# A helical minibinder against Immunity protein 51

The target is Immunity protein 51 from Chryseolinea.

Target sequence: MSLLSSTRYKFSFRPAYGSDKMLIEFITGAEREEFLPDFLDALKSFNPKLESTLDLWMNDEIQVNVNSDLGNFSLSKDIWGFAFAWADENQQCVKKISDLLAHDHRFEAVDHLDKV

Starting binder: SRRRRRRLLEIAREYFEKVENPELSKVYKQTIDIVERIETGSIDLDPEEIRKIIFILRRALKDMLKSSDTTPEQKALAMILLQLL

A model of the two together, with the target as the first chain:
């Protein structure tokens, strides 16, 4: 842990609703302009590359699709501050992303899942 | 407009009748119920509690759109309900 540690983003690694597939939910901080650069920087040892960006205009949301040494995954963020990372076809990728984020000083893993 | 919202709510109820997944059904039912109560003025919760409920429901609906386990029909329902919230 660095002496200048500061947490900007909180996330949870949890099952998606109605599924046993895991995803990462970013609970705080994803609205910051630095979020996407910081997220990709946390994964830099696995060479993430933005493959495409999708404008999900009906949901006021942007989805970026990322290629990496961990596999392909997607990240979305919207105007309400919701952000998610997932890879339905590569659950090990999501797990490894979660582990990397948990060891990055900018990110904090929390167990914050409210059931509806 | 109110007419568009009522039509969307009508469609949402029709899709909801076909939902068999209990976790999804719970989210959809709660969303339909809160939308109806807002539109009819039948709210007995304070505005802060309503905002928290809507935030949780919107989060759950957005979540469902990220999974291939959610059928196209279930995703369509989630998108309709997001429009109503």
């Amino acid at each position: 842990m660095s002496l200048l540690s500061s947490t900007r983003y909180k996330f949870s690694f949890r099952p998606a609703y109605g599924s046993d597939k895991m995803l990462i939910e970013f609970i705080t901080g994803a609205e910051r302009e630095e979020f996407l650069p910081d997220f990709l920087d946390a994964l830099k040892s696995f060479n993430p590359k933005l493959e495409s960006t999708l404008d999900l205009w009906m949901n006021d949301e942007i989805q970026v699709n990322v290629n990496s040494d961990l596999g392909n995954f997607s990240l979305s963020k919207d105007i309400w501050g919701f952000a998610f990372a997932w890879a339905d076809e590569n659950q090990q990728c999501v797990k490894k992303i979660s582990d990397l984020l948990a060891h990055d000083h900018r990110f904090e893993a929390v167990d914050h899942l409210d059931k509806v | 407009s109110r007419r568009r919202r009522r039509r969307l709510l009508e469609i949402a109820r029709e899709y909801f009748e076909k939902v068999e997944n209990p976790e999804l059904s719970k989210v959809y039912k709660q969303t339909i119920d809160i939308v109806e109560r807002i539109e009819t003025g039948s709210i007995d919760l304070d505005p802060e509690e309503i905002r928290k409920i809507i935030f949780i429901l919107r989060r759950a609906l957005k979540d469902m759109l990220k999974s291939s386990d959610t059928t196209p029909e279930q995703k369509a329902l989630a998108m309709i309900l997001l429009q109503l919230l």

All structures here are computer models of the binder with its target, and every binding outcome is a prediction drawn from them, with nothing measured.

## Around the target's W80 and N59

The first mutant, F55→R, gave a predicted gain. In the binder's helix 3, F55 had rested against the target's F82. Arginine kept that contact and added a hydrogen bond to the backbone of the target's W80, probably because its long chain can lie along a ring while its tip reaches a polar partner. Hydrogen bonds from binder K66 and S68 to target W86 and D88 dropped out, but R55 was carried forward into the parent sequence.

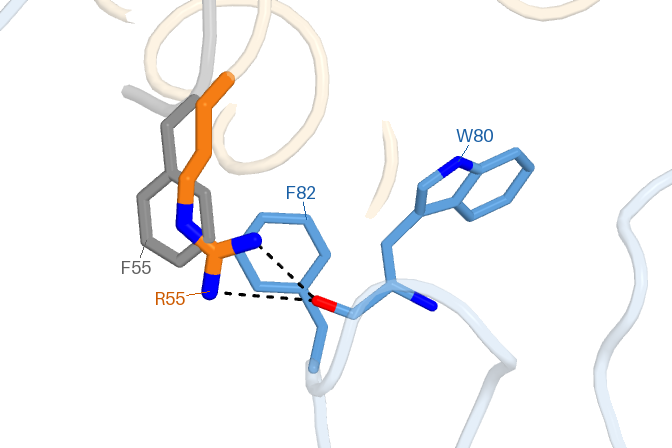
F55→R beside target W80 and F82, with the old side chain in gray, the new one in orange and the target's residues in blue. Throughout, dashed lines are the polar contacts of just the one model drawn; the text counts only contacts that most of the models share.

M79→Q, in helix 4, left the modelled interaction about where it was. The methionine had only grazed the target's N59, and glutamine formed a hydrogen bond with it. A few contacts also appeared along helix 3. A polar bond at the rim may do little more than replace one to water, and the parent sequence kept M79.

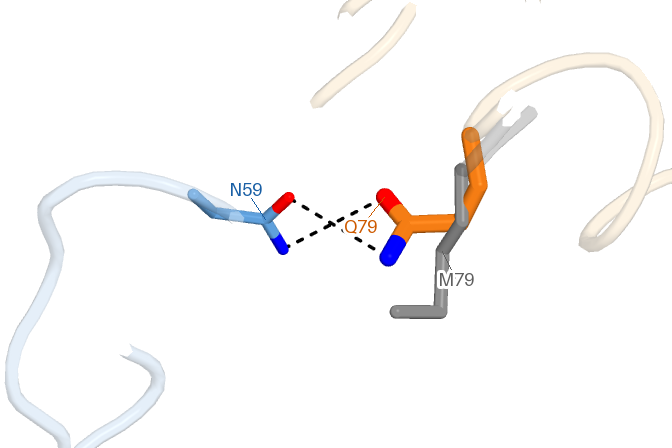
M79→Q next to target N59.

## Along the target's R14–K21 stretch

With L24→F/D63→T came a large predicted loss, and the binder could no longer be placed reliably on the target. L24, in helix 2, had touched the target's Y17. D63, in helix 3, had formed a salt bridge with target R14, lain against A16 and Y17, and accepted a hydrogen bond from the Y17 backbone. Threonine lacks the charge for that bridge, and phenylalanine might crowd Y17, but the pair could not show which edit was responsible. Neither was kept.

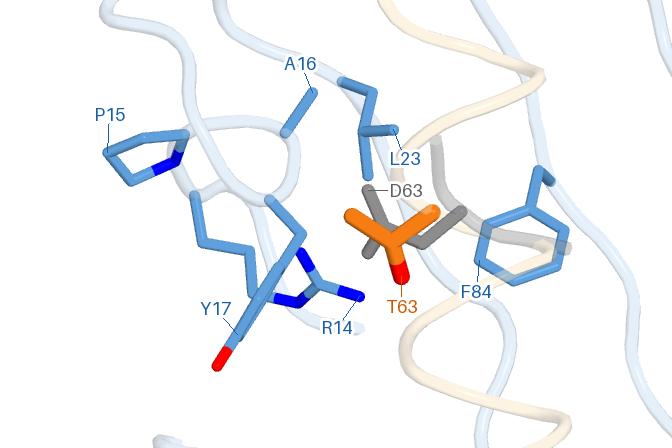
D63→T, superimposed on the parent's pose, with target R14, A16, Y17 and F84.

The modelled interaction also became much weaker with D63→R alone, which yielded no dependable pose. This put a long, positive side chain where a short, negative one had paired with the target's R14. Repulsion and the loss of the acceptor for the target's Y17 backbone were both plausible causes.

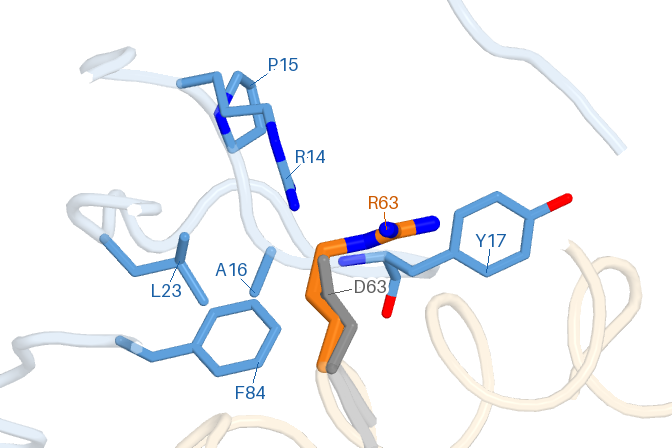
D63→R, overlaid on the parent's pose, near target R14, A16 and Y17.

D69→K, in the loop after helix 3, produced a large predicted loss. The aspartate had hydrogen-bonded to the target's S19 and paired with K21, although it also sat near the like-charged D20. The lysine mutant had no trustworthy placement from which to read contacts. A positive charge beside the target's K21 may have been the difficulty, and D69 stayed.

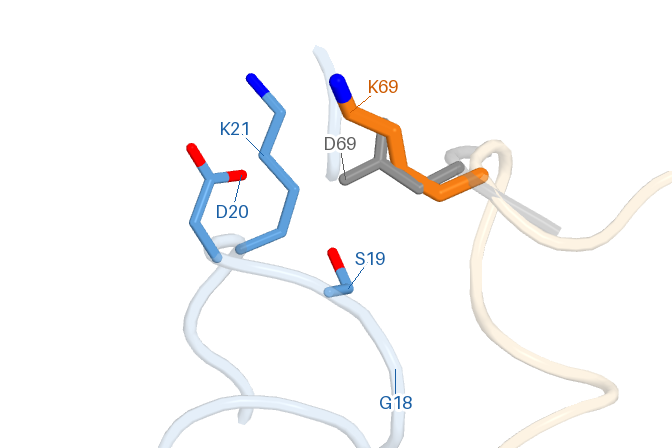
D69→K by target S19, D20 and K21.

S67→I made the modelled interaction stronger. Near the end of helix 3, the serine had hydrogen-bonded to the target's S19. Isoleucine instead settled against target A16 and K21, and binder K66 regained its backbone hydrogen bond to target W86. Binder N21 and E23 lost their hydrogen bonds to the target's G18. I would infer that covering an alanine methyl and the hydrocarbon stem of a lysine was worth more than those polar contacts. I67 joined the parent sequence.

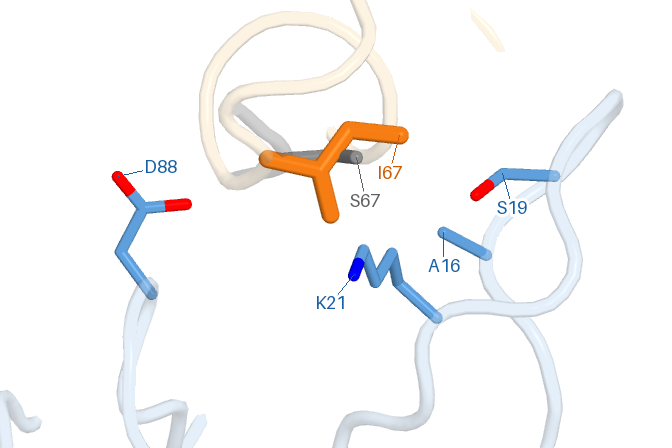
S67→I with target A16, S19, K21 and D88.

For D63→Y, the prediction was a large loss, and the complex had no well-defined arrangement. Tyrosine can hydrogen-bond, but its hydroxyl is neutral and sits at the far end of a bulky ring. It was unlikely to serve both the target's R14 and the Y17 backbone as the compact carboxylate had.

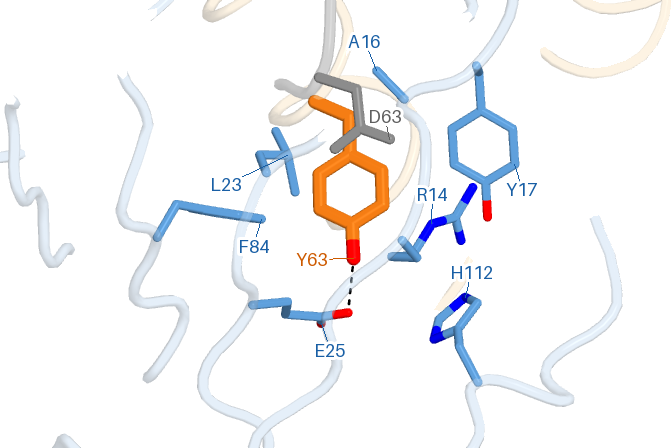
D63→Y among target R14, A16, Y17, L23 and F84.

D63→L likewise weakened the modelled interaction greatly. This mutant did have a readable pose, with leucine touching the target's R14, Y17, L23 and F84, and some new hydrogen bonds forming elsewhere. The salt bridge and the bond to the Y17 backbone, however, were gone. Since a side chain of roughly aspartate's shape could be accommodated, the missing carboxylate seemed to matter more than filling the space. The parent sequence retained D63.

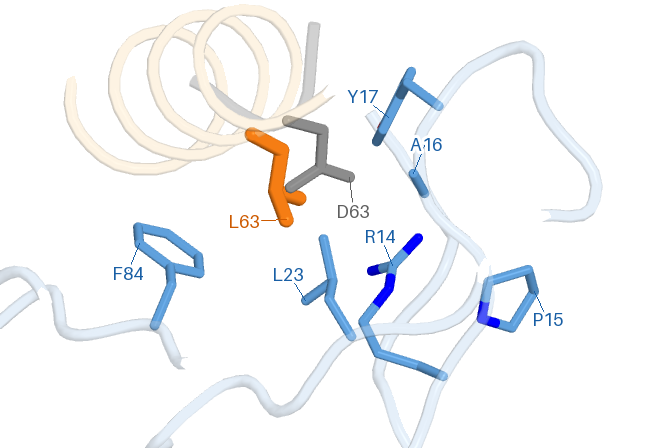
D63→L against target R14, Y17, L23 and F84.

## The target's F82 and Y17

A predicted loss followed R59→S. This helix 3 arginine had lain against the target's F82 and E25 and formed a salt bridge with E25, despite the nearby positive charge of R14. Serine kept only the F82 contact, and binder I67 slipped off the target's K21. The site apparently needed both reach and charge, so R59 remained.

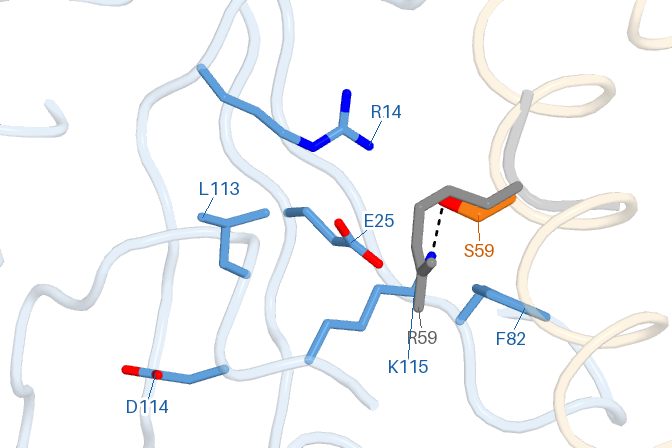
R59→S near target R14, E25, F82 and D114.

E23→K made no appreciable difference to predicted binding. Either residue, in helix 2, touched the target's Y17 and G18 and hydrogen-bonded to Y17 through its own backbone. A main-chain bond can survive a side-chain swap, which probably explains why reversing the charge was tolerated. The edit was not adopted.

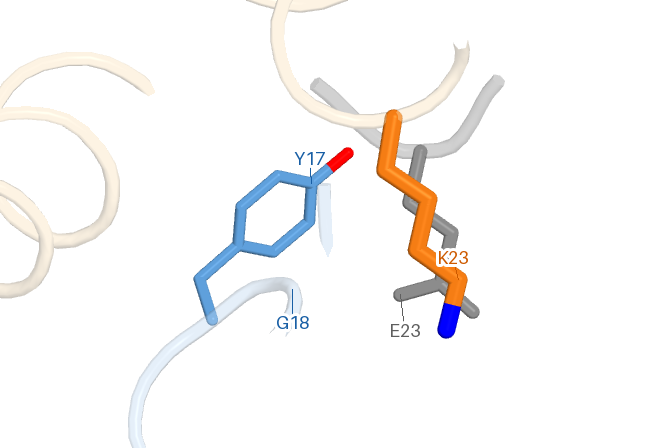
E23→K beside target Y17 and G18.

The modelled interaction got weaker with E23→D/R55→L. Aspartate preserved the contacts of E23, while leucine still touched the target's F82 but could not hydrogen-bond to the W80 backbone. That points toward position 55, in keeping with arginine's earlier advantage over phenylalanine. Neither edit was tested alone, though, and aspartate's poorer fit to a helix could have contributed. Both were dropped.

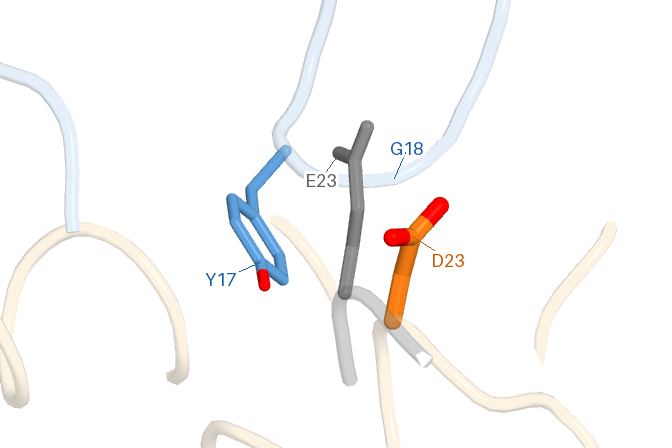
E23→D beside target Y17 and G18.

R58→W led to a predicted loss. Both side chains lay against the target's W80 and F82 from helix 3, and the only contact that disappeared was between binder I67 and target K21. The contacts offered no clear explanation. Arginine's flexible, positively charged side chain may suit these rings better than a rigid indole, and the parent sequence kept it.

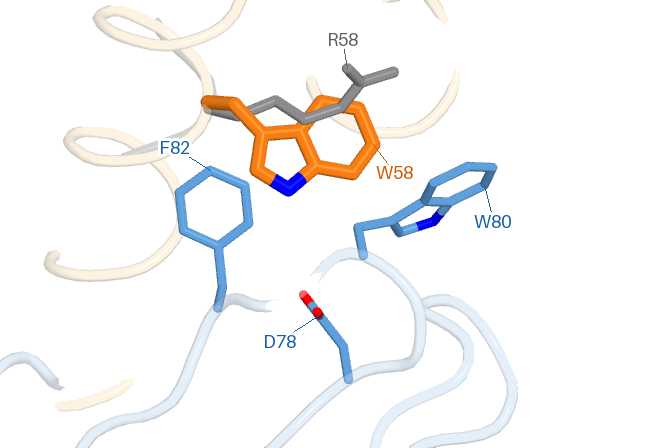
R58→W with target D78, W80 and F82.

## Helix 3, its following loop and helix 2

K62→E/D69→L brought a predicted gain. K62, in helix 3, had formed salt bridges with the target's E61 and D78. Glutamate now faced those acids with a like charge, keeping only the contact with F84. In the loop, leucine gave up the aspartate's hydrogen bond to target S19 and found no lasting partner.

Those local changes did not explain the result, but the neighbors had shifted too. Binder I67 reached the target's W86, while S68 touched G18 and hydrogen-bonded to the Y17 backbone. The end of the helix may have seated better, although this mutant could not apportion the credit. Both edits entered the parent sequence.

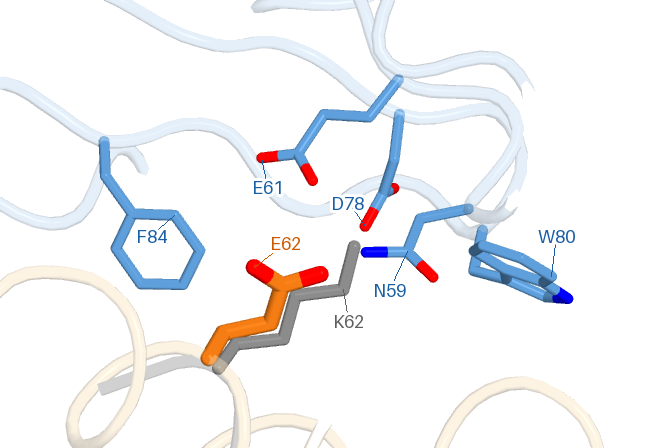
K62→E near target E61, D78 and F84.

On that background, D63→F caused a large predicted loss and left the binder's position uncertain. Phenylalanine could offer neither a charge to the target's R14 nor an acceptor to the Y17 backbone. Like the other replacements here it removed the carboxylate, the simplest explanation for their shared outcome, and it was discarded.

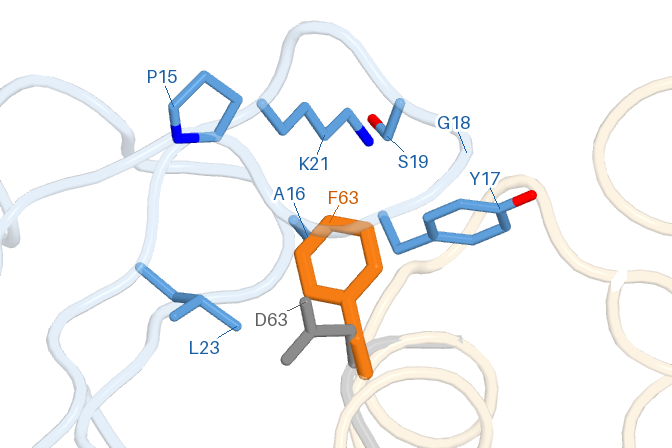
D63→F, superimposed on the parent's pose, with target A16, Y17 and L23.

The reversion L69→D weakened the modelled interaction. Aspartate recovered its hydrogen bond to the target's S19, but binder S68 left Y17 and G18 and made a backbone hydrogen bond to target D88. With E62 held constant, this showed that leucine was preferred at 69 even without a stable contact of its own. It may work by letting S68 adopt a better position. L69 was kept, and whether E62 helped remained unresolved.

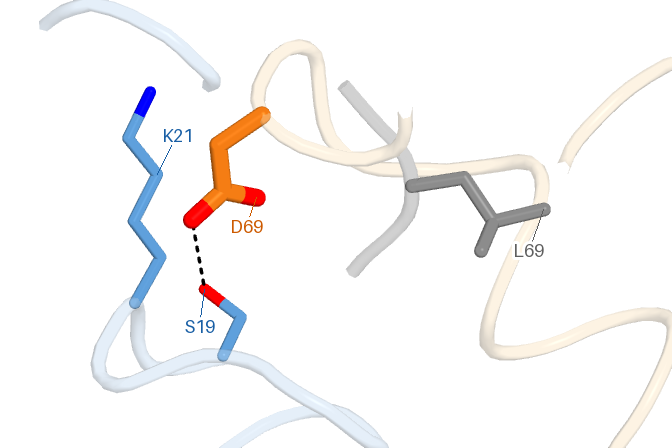
L69→D by target S19 and K21, with the parent binder overlaid on the mutant's pose.

K66→R resulted in a large predicted loss. The lysine, in helix 3, had paired with the target's E61 and lain across F84 and W86. Arginine retained all of this and added a hydrogen bond to target S76, so the contacts did not account for the outcome. Its broader head group may fit less comfortably there, but that is conjecture. K66 stayed.

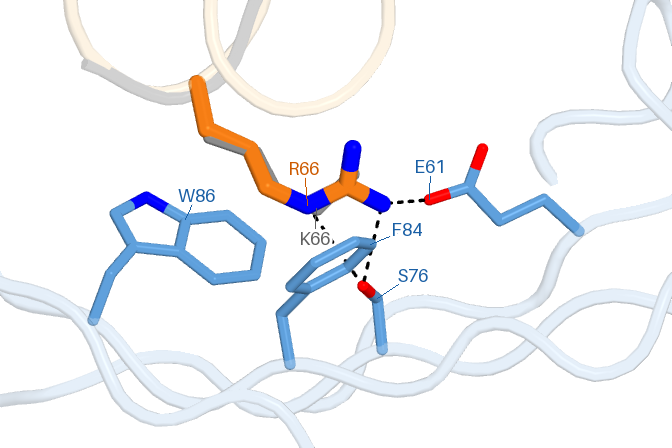
K66→R with target E61, S76, F84 and W86.

With K26→E/L69→D, the modelled interaction got much weaker. K26, in helix 2, had touched the target's V116 and hydrogen-bonded to its backbone, whereas glutamate held no consistent contact. D69 again bonded to target S19 as binder S68 left Y17 and G18, and binder I67 also lost target W86. Because L69→D alone had cost less, K26→E probably added to the loss, perhaps because glutamate cannot donate the hydrogen bond that lysine did. Neither edit was carried forward.

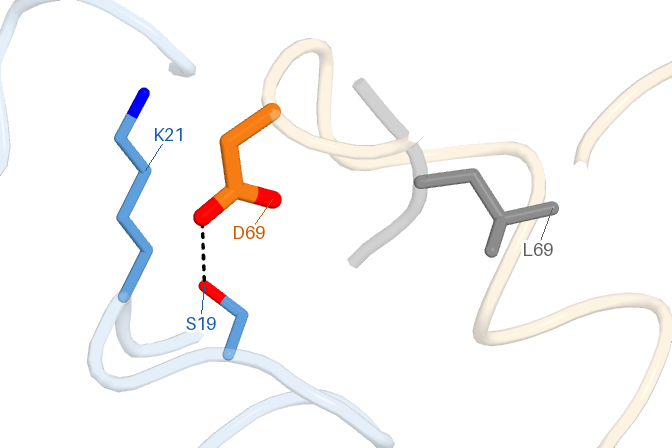
L69→D in the K26→E/L69→D mutant, near target S19 and K21, with the parent binder overlaid on the mutant's pose.

## What the target wants from a binder

The best design overall carried F55→R/K62→E/S67→I/D69→L. It showed a large predicted gain over the starting binder, with a confidently modelled interface.

Final binder: SRRRRRRLLEIAREYFEKVENPELSKVYKQTIDIVERIETGSIDLDPEEIRKIIRILRRALEDMLKISLTTPEQKALAMILLQLL

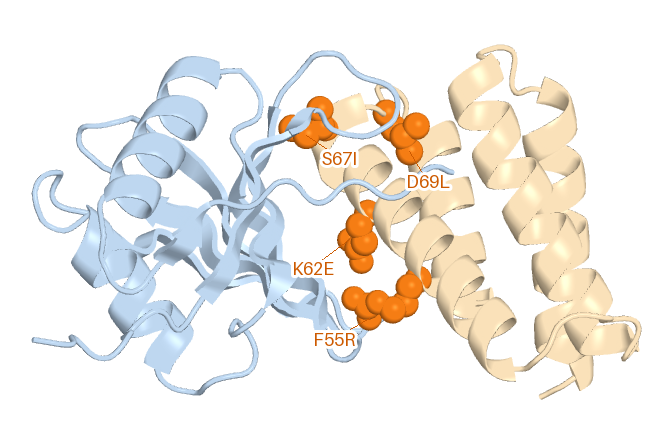
The whole final complex, with the target in pale blue, the binder in pale orange and the side chains that differ from the start as orange spheres.

The predictions favor an interface carried by helix 3, with aspartate at binder position 63 meeting the target's R14 and the Y17 backbone. Basic, aliphatic and aromatic replacements there all brought large predicted losses. Beside the target's W80 and F82, the models favor arginines that combine packing with a polar or charged tip: binder R55 reaching the W80 backbone, R58 lying on the rings and R59 pairing with E25 and D114. They disfavor tryptophan at 58 and serine at 59. At binder position 66 they prefer lysine, against target E61, F84 and W86, even over arginine.

At the end of that helix, the predictions favor a hydrophobic residue such as isoleucine at 67, covering target A16, K21 and W86. They prefer leucine to aspartate at 69, and lysine there is best avoided. In helix 2 they support keeping K26 for the target's V116, while position 23 tolerated either charge. Glutamine at 79 offered no advantage, and E62 was accepted without being shown to help. Extra hydrogen bonds alone were a poor guide to predicted binding against this target.